Biochemist: The target is arginine N-succinyltransferase from Sphingomonadales, with this sequence: MRMACKNDVDALLELAALTAGGLTNFPHDRGVLAERVAWSEQSCGVIIDSPQDEFYLFVLEDTETGRIVGTSSIYSKIGVRWPFYSYKLSRISHVSNGTGRHFSTHILTLVNDFDGASEVGGLFLAPQARSAGLGQLLSRSRYLFISQHRERFGSTIVAEMRGWLDGAISPFWEAVGRKFFDSEFHAADLYNATQGNQFIADLMPKFPIYTALLPLDAQSAIGRPHVDAVPAKAMLEAEGFVYDGYVDIFDAGPTLHARIDQLRTITECRLVGDGLELPLPGRNQRLRARNSGLEFTVSLEALES

The starting design is a 77-residue minibinder: MSPGFDRERVEYFWRFMDLGGRYLVALRSGASRERRQALLDAARRQLARQEAAGDIAGRLQFVREILEWLERLERES

Folding the sequences together gives this model.
């Protein structure tokens, strides 16, 4: 693992082609990828003592072939350019004085509770490079970077998981967003990526959404990850991220969160010589982080007995 | 600035969904018939406003079906 540089744009473009357009934060677009690499390079170079508007892009390079086989990223602070919107799923209860009957139901409320948090995302490992060790390297290098650059990140960290799709259709979008925007899910998701979230605030209710009024397939989609996101969700949960009823406003995919200082990688890594070290339990391997900023690297190394 | 939506119709739809949800809570918690009828009357008025403002395809039918369901629940209560 190392930081992306401008010479990686062509390799990133090739890697993005393997996603089949499923990752909006990793689009198959040379111009967008070049802008993200430049943003990451600039972010590594600034002298800061708190998160402002930084982006860090990592690449997994096979040191024997020089090929780029994976990528991941961190945003230092979300809610900077636009508010970060979520739905918060909450239970409300009522007891009738006349009957003593108890009734509970669920509502979704539009919130900005993660404004100012850090965010991890953009994780992709090419199918031919997939292994448990490389998955750990690609994911956990971000937390080693955070540990070494702690002042660049917030107190809370989030990860957005893709929501459940029935084929190409988001049942949640069909029941909620499509009724107002009158557009397909992909078109609305692209519009949000290019125009920001304010059109969502204009569409979304000032009142709670009573989920019991939604179609059953939309209700079942709330907080349900896409099948392809299940392995990534499991890795995040193992790191200490939790689902606490926050969902994406488009597809209702779960948003996981954690306290940065309580992440497993951060609590378990140790300074050994000139860098951070993290043994991988149940494996005969470790992660070894070296250097800082644009020169930051992490390698997967065998443990010796 | 967003194309393809009407703020007035959007507001009428969400006001209906809120009133329908409040009715369902009132019914299931055993509120008085008077209170339940007041919530249904408010939902009917909100649907009428949405009908007068016009429709985007499928939206009026969706809320009509919800209101019919809620009215059936009330008759059966």
């Amino acid at each position: 693992m190392r930081m992306a540089c401008k010479n990686d744009v062509d390799a990133l473009l090739e890697l993005a082609a393997l996603t089949a357009g499923g990752l909006t934060n990793f689009p198959h677009d040379r111009g967008v990828l070049a802008e993200r690499v430049a943003w990451s390079e600039q972010s590594c170079g600034v002298i800061i003592d708190s998160p402002q508007d930084e982006f860090y892009l990592f690449v997994l390079e096979d040191t024997e072939t020089g090929r780029i086989v994976g990528t991941s990223s961190i945003y230092s602070k979300i809610g900077v350019r636009w508010p970060f919107y979520s739905y918060k799923l909450s239970r409300i209860s009522h007891v009738s004085n006349g009957t003593g009957r108890h009734f509970s139901t669920h509502i979704l409320t539009l919130v900005n509770d993660f404004d100012g948090a850090s965010e991890v995302g953009g994780l992709f490992l090419a199918p031919q490079a997939r292994s448990a060790g490389l998955g750990q390297l690609l994911s956990r290098s971000r937390y080693l970077f955070i540990s070494q650059h702690r002042e660049r990140f917030g107190s809370t960290i989030v990860a957005e998981m893709r929501g459940w799709l029935d084929g190409a259709i988001s049942p949640f979008w069909e029941a909620v967003g499509r009724k107002f925007f009158d557009s397909e899910f992909h078109a609305a998701d692209l519009y949000n990526a290019t125009q920001g979230n304010q059109f969502i605030a204009d569409l979304m209710p000032k009142f709670p959404i009573y989920t019991a009024l939604l179609p059953l397939d939309a209700q079942s989609a709330i907080g349900r990850p896409h099948v392809d996101a299940v392995p990534a969700k499991a890795m995040l949960e193992a790191e200490g991220f939790v689902y606490d009823g926050y969902v994406d406003i488009f597809d209702a995919g779960p948003t996981l969160h954690a306290r940065i200082d309580q992440l497993r990688t951060i609590t378990e890594c140790r300074l050994v010589g000139d860098g951070l070290e993290l043994p991988l339990p149940g494996r005969n391997q470790r992660l070894r982080a070296r250097n800082s900023g644009l020169e930051f690297t992490v390698s997967l190394e065998a443990l010796e007995s | 600035m967003s194309p393809g939506f009407d703020r007035e119709r959007v507001e009428y739809f969400w006001r209906f969904m809120d009133l329908g949800g409040r009715y369902l809570v009132a019914l299931r918690s055993g509120a008085s018939r008077e209170r339940r009828q007041a919530l249904l009357d408010a939902a009917r008025r909100q649907l009428a406003r949405q009908e007068a403002a016009g429709d985007i395809a499928g939206r009026l039918q969706f809320v009509r079906e919800i209101l019919e369901w809620l009215e059936r629940l009330e008759r059966e209560s």

How does it sit?

Structural biologist: Every structure and outcome here is computed, with nothing measured in a lab. The binder's first helix runs from the target's Phe180 and Leu203, past Leu213, to His94 and Phe103. Along it, binder Trp14 nestles among target Val176, Phe180, Pro205, Phe207 and Ile209. The third helix lies against target Lys179.

Biochemist: What happens with Gly30 to Ser together with Gly58 to Ile?

Structural biologist: Gly30, in a loop, grazes target Ser96, Thr99 and Arg101, while Gly58, in the third helix, has no lasting contact. The mutant ranks better and becomes the parent. Ser30 only brushes target Ser96, but Ile58 rests against target Arg178 and Lys179, and binder Leu24 gains target Ala212 and Leu213. Added nonpolar contact may help, though this pair alone cannot show which substitution matters.

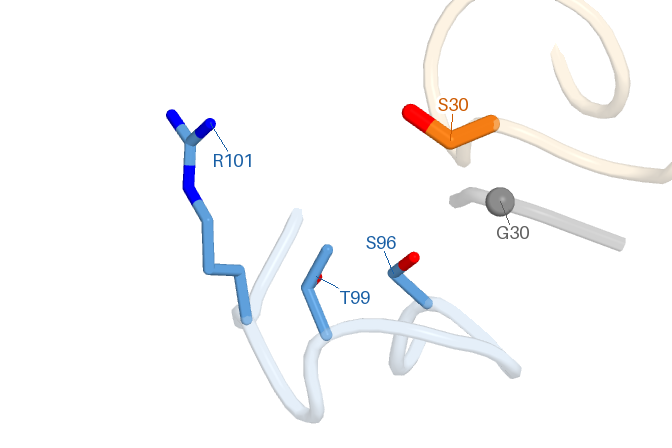
Gly30 to Ser, with the old residue gray, the new one orange, and target Ser96, Thr99 and Arg101 blue. These views use one predicted model apiece and draw its polar contacts as dashes; some don't hold up in repeat predictions, and the text doesn't count them.

Biochemist: And Val10 to Phe, in the first helix?

Structural biologist: Val10 touches target Phe180 and Leu203. Predicted affinity is about unchanged, so valine stays. The ring keeps Phe180 but loses Leu203, so extra bulk seems to buy nothing.

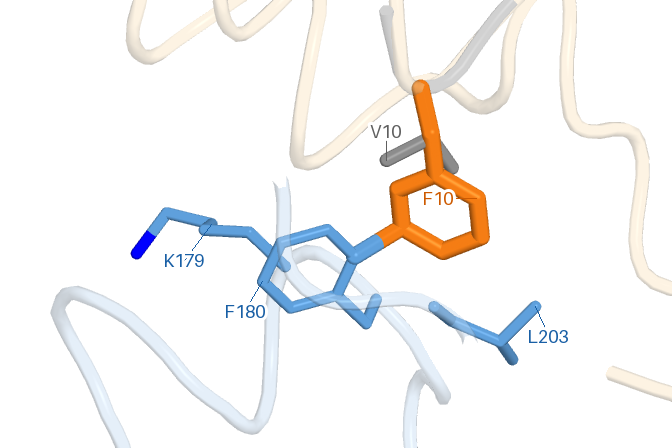
Val10 to Phe, beside target Lys179, Phe180 and Leu203.

Biochemist: What about Ser2 to Arg?

Structural biologist: Ser2, in the opening loop, skims target Phe181 and Asp182. The mutant ranks level with the parent and is set aside. Arginine only just reaches target Tyr191, and new contacts elsewhere, including a hydrogen bond from binder Arg28 to the backbone of target Ser104, bring no net gain.

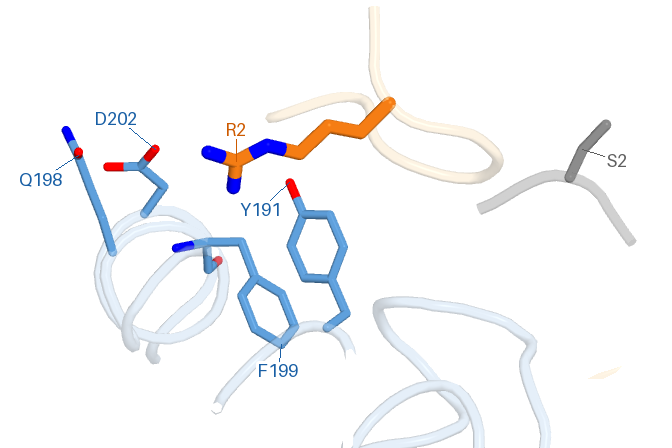
Ser2 to Arg, with the old binder overlaid on the new pose, near target Tyr191, Gln198, Phe199 and Asp202.

Biochemist: How does Phe5 to Asn fare, in the same loop?

Structural biologist: Phe5 leans on target Leu203. Predicted affinity increases, and Asn5 is carried forward. Asparagine has no regular partner on the target, and the salt bridge from binder Arg7 to target Asp202 disappears, so the contacts do not explain the gain.

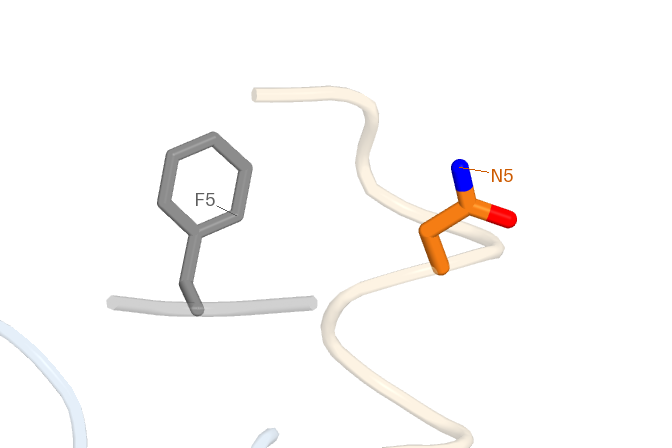
Phe5 to Asn, with the old binder overlaid on the new pose and no target residue near enough to draw.

Biochemist: What does the reversal, Ser30 to Gly, do?

Structural biologist: In this parent, Ser30 hydrogen-bonds to target Ser96. The two designs come out about even, and serine stays. Glycine merely grazes target Ser96, Thr99 and Arg101. The hydrogen bond looks dispensable, which points to Ile58 as the useful half of the earlier pair.

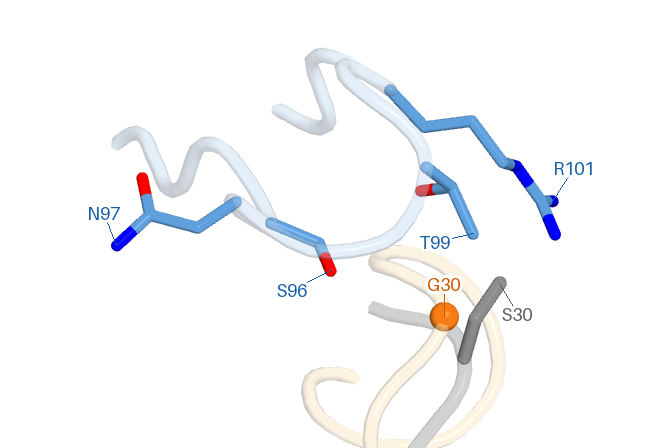
Ser30 to Gly, near target Ser96, Asn97, Thr99 and Arg101.

Biochemist: Back in the first helix, what about Phe13 to Tyr?

Structural biologist: Phe13 lies against target Lys179 and Phe180. The ranking hardly moves, and the parent is kept. Tyrosine touches both residues too, so its hydroxyl appears tolerated but unused.

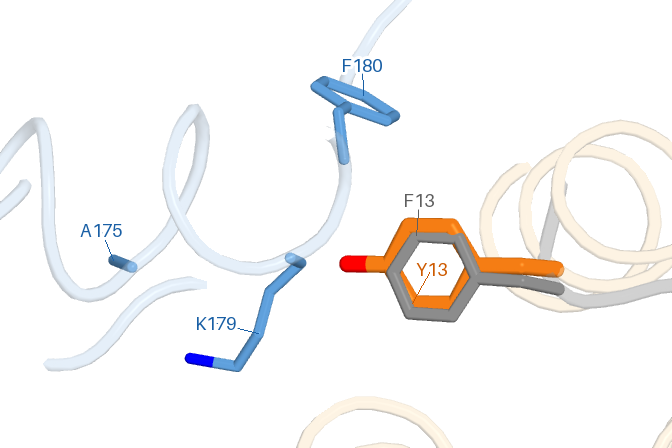
Phe13 to Tyr, beside target Ala175, Lys179 and Phe180.

Biochemist: And Phe13 to Val?

Structural biologist: That takes the ring away from those same two target residues. Predicted affinity again holds steady, and Phe13 stays. Valine makes no consistent contact, so the ring seems inessential, although a new hydrogen bond from binder Arg7 to the backbone of target Asp202 may compensate.

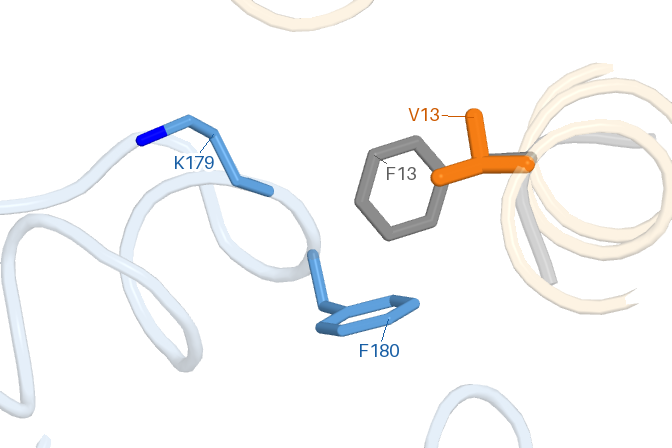
Phe13 to Val, with target Lys179 and Phe180.

Biochemist: What comes of Val25 to Ile with Arg59 to Tyr?

Structural biologist: Val25, in the first helix, touches target His94 and Thr105. Arg59, in the third, lies along target Lys179 and hydrogen-bonds to its backbone. The mutant ranks far worse and is dropped. There is no reliable pose to inspect. Isoleucine might crowd its site, or tyrosine might forfeit the backbone bond, but the two cannot be separated.

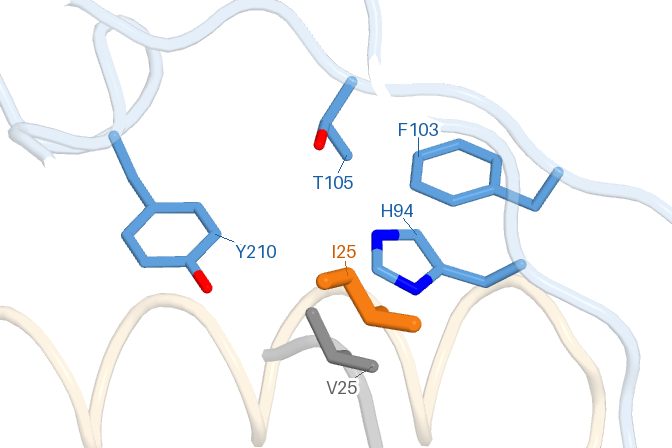
Val25 to Ile, with target His94, Phe103, Thr105 and Tyr210.

Biochemist: And Val25 to Gln by itself?

Structural biologist: Valine offers target His94 and Thr105 a compact nonpolar surface. Glutamine comes out behind in the prediction and is not kept. It hydrogen-bonds to His94 but loses Thr105, and binder Phe13 loses target Phe180. The new bond probably does not repay the lost packing and the cost of stripping water from an amide.

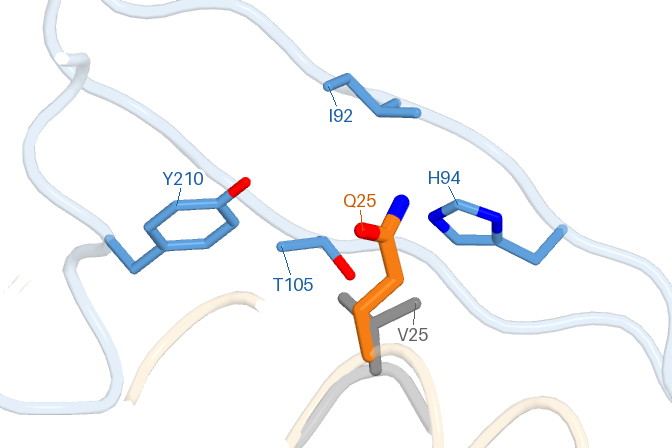
Val25 to Gln, among target Ile92, His94, Thr105 and Tyr210.

Biochemist: What does Met17 to Lys do?

Structural biologist: Met17, midway along the first helix, rests on target Leu213. Predicted affinity decreases sharply, so methionine stays. The mutant cannot be placed with confidence. Most likely, a charged side chain is too costly to bury against this hydrophobic patch.

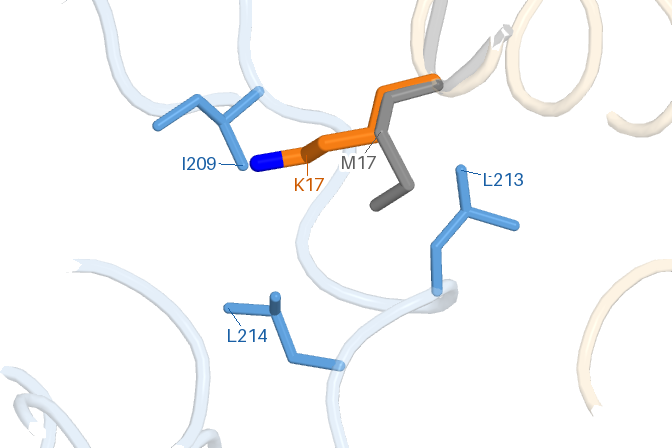
Met17 to Lys, overlaid on the parent's pose, with target Ile209, Leu213 and Leu214.

Biochemist: How about Leu24 to Trp?

Structural biologist: Leu24, two turns along, also touches target Leu213. This mutant ranks worse, and the parent stands. Tryptophan meets target Ala212 instead, and binder Phe13 loses target Phe180. The large ring may shift the helix, at a cost that a new salt bridge from binder Glu11 to target Lys206 does not cover.

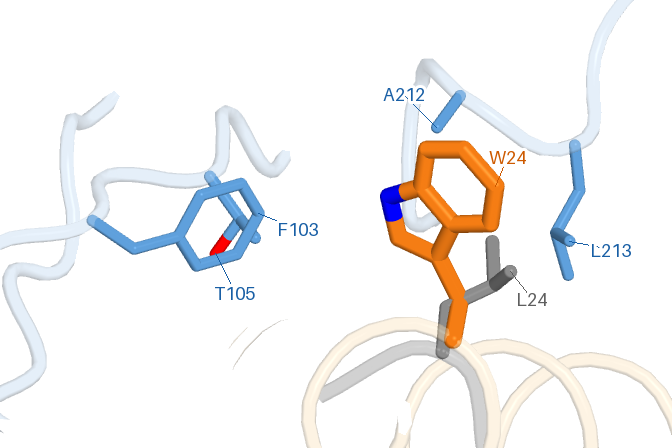
Leu24 to Trp, near target Phe103, Thr105, Ala212 and Leu213.

Biochemist: And Ile58 to Ala?

Structural biologist: Ile58 sits against target Arg178 and Lys179. Predicted affinity decreases, so isoleucine is retained. Alanine scarcely reaches Lys179. Arginine and lysine have hydrocarbon stems beneath their charged tips, and a larger nonpolar side chain probably benefits from covering them.

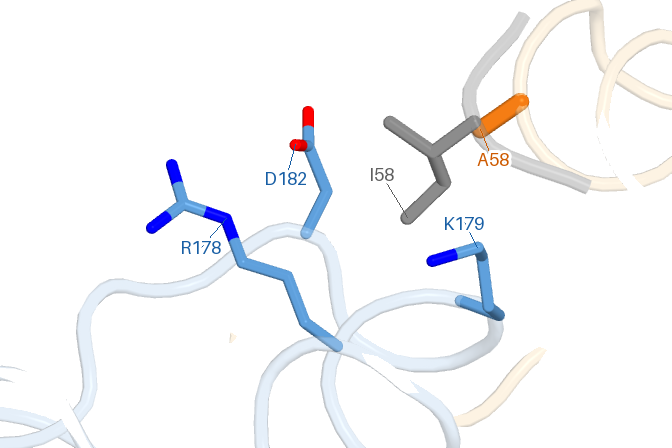
Ile58 to Ala, beside target Arg178, Lys179 and Asp182.

Biochemist: What happens with Gly21 to Arg?

Structural biologist: Gly21, in the first helix, lightly contacts target Tyr210 and Leu213. The mutant comes out far behind in the prediction and is discarded. No dependable pose emerges. Glycine plausibly lets the helix approach closely, leaving no room for a long, charged side chain.

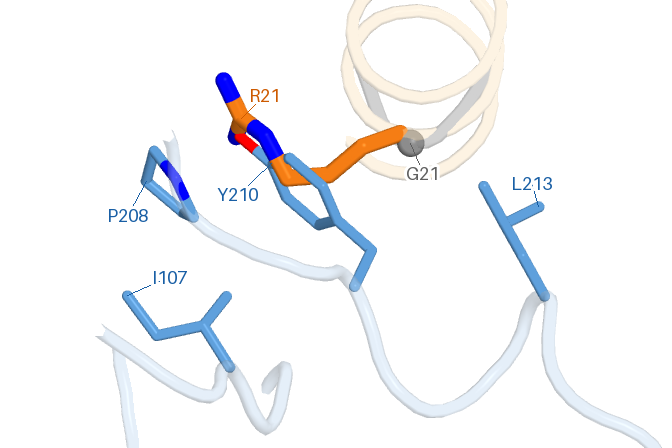
Gly21 to Arg, overlaid on the parent's pose, with target Ile107, Pro208, Tyr210 and Leu213.

Biochemist: What about Phe13 to Leu with Asp18 to Phe?

Structural biologist: Phe13 touches target Lys179 and Phe180, while Asp18, on the same helix, brushes target Tyr210. The mutant ranks about the same, and neither substitution is kept. Phe18 spreads over target Phe207, Pro208 and Tyr210, but Leu13 only skims Lys179, and binder Val25 loses target Thr105. Gains and losses may cancel.

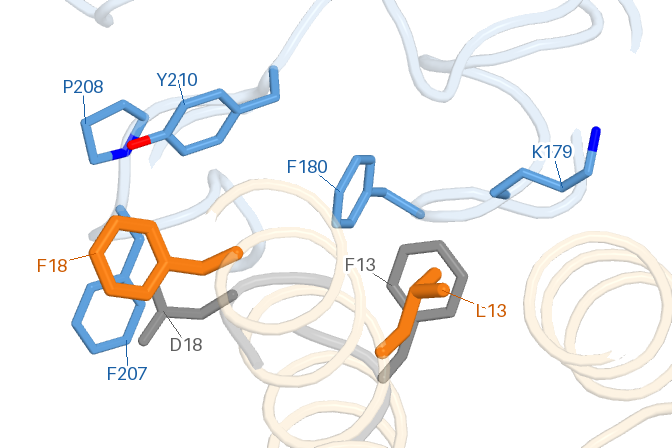
Asp18 to Phe and Phe13 to Leu, with target Lys179, Phe180, Phe207, Pro208 and Tyr210.

Biochemist: In the third helix, how do Arg59 to Trp and Phe62 to Tyr fare together?

Structural biologist: Arg59 hydrogen-bonds to the backbone of target Lys179, and Phe62 contacts target Lys179 and Pro215. Predicted affinity decreases greatly, and the parent stays. The pose is too uncertain to read. Both mutants that put an aromatic at binder position 59 fare badly, suggesting that arginine matters, but each carries another substitution.

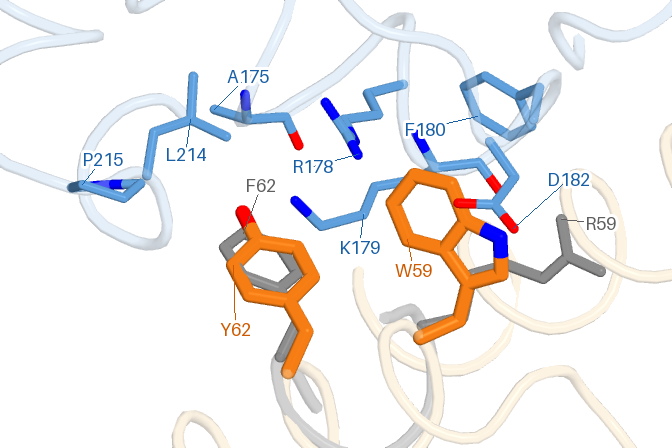
Phe62 to Tyr and Arg59 to Trp, overlaid on the parent's pose, near target Arg178, Lys179, Phe180 and Pro215.

Biochemist: And Arg28 to Met?

Structural biologist: Arg28, late in the first helix, lies against target Phe103. The mutant ranks far worse, so arginine remains. No trustworthy pose results. Arginine's flat, positive tip may form a cation-pi interaction with the ring, which methionine cannot reproduce.

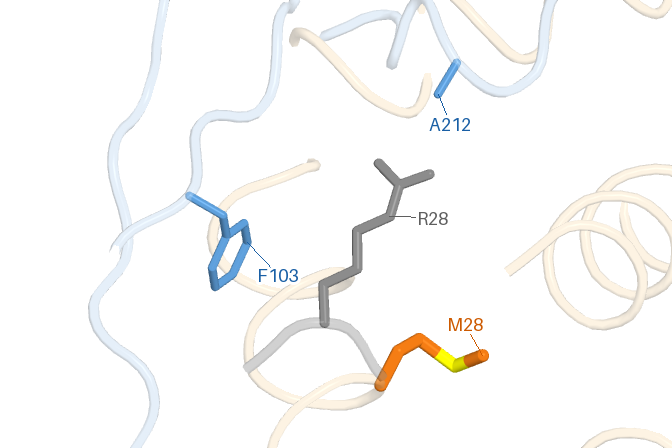
Arg28 to Met, overlaid on the parent's pose, with target Phe103 and Ala212.

Biochemist: What does Gly4 to Ala do?

Structural biologist: Gly4, in the opening loop, has no persistent target contact. The mutant comes out ahead in the prediction and becomes the parent. Alanine has no such contact either, but neighboring Asn5 now touches target Phe180 and Leu203 and hydrogen-bonds to the Phe180 backbone, while binder Ser30 loses its bond to target Ser96. Being less flexible than glycine, alanine may steady the loop in a useful shape.

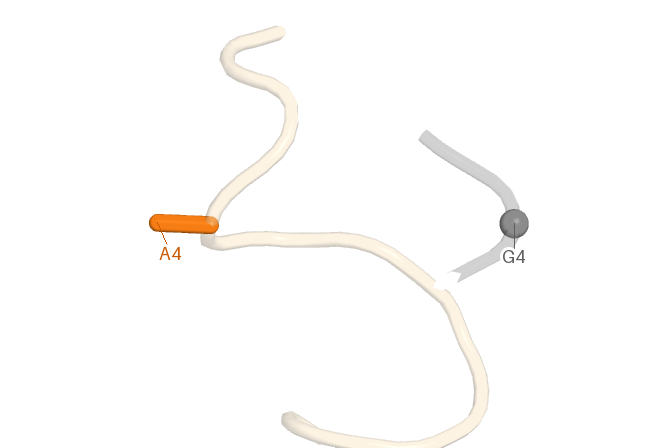
Gly4 to Ala, with the old binder overlaid on the new pose and no target residue near enough to draw.

Biochemist: Which design is best overall?

Structural biologist: The one combining Gly4 to Ala, Phe5 to Asn, Gly30 to Ser and Gly58 to Ile. It ranks far better than the start, with a confidently predicted interface. Its sequence is: MSPANDRERVEYFWRFMDLGGRYLVALRSSASRERRQALLDAARRQLARQEAAGDIAIRLQFVREILEWLERLERES

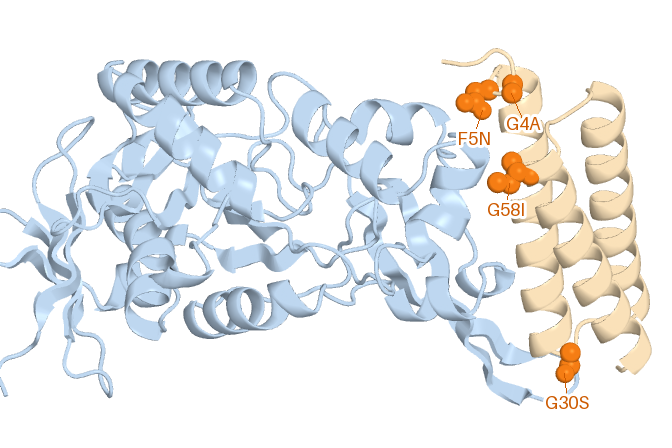
The final complex, with the target pale blue, the binder pale orange, and side chains that differ from the start as orange spheres.

Biochemist: So what does this target want from a binder?

Structural biologist: The predictions favor a close-fitting, largely nonpolar face on the first helix: Met17 and Leu24 against target Leu213, tiny Gly21 between them, and compact Val25 against target His94 and Thr105. They also favor Arg28 beside target Phe103. Binder Trp14 looks like an anchor, with broad hydrophobic contact and a hydrogen bond to the backbone of target Leu203, though no mutant tests it.

On the third helix, they favor a sizable nonpolar residue such as Ile58 over target Arg178 and Lys179, and probably Arg59 for its backbone hydrogen bond. The binder's opening loop does better with Ala4 and Asn5, while its positions 2, 10, 13 and 30 tolerate the substitutions tried.

In the binder, the predictions argue against lysine at 17, arginine at 21, a bulky ring at 24, a polar amide at 25, methionine at 28 and a very small residue at 58. Aromatics at 59 are suspect too. An added hydrogen bond or salt bridge does not appear to make up for disturbing the nonpolar fit.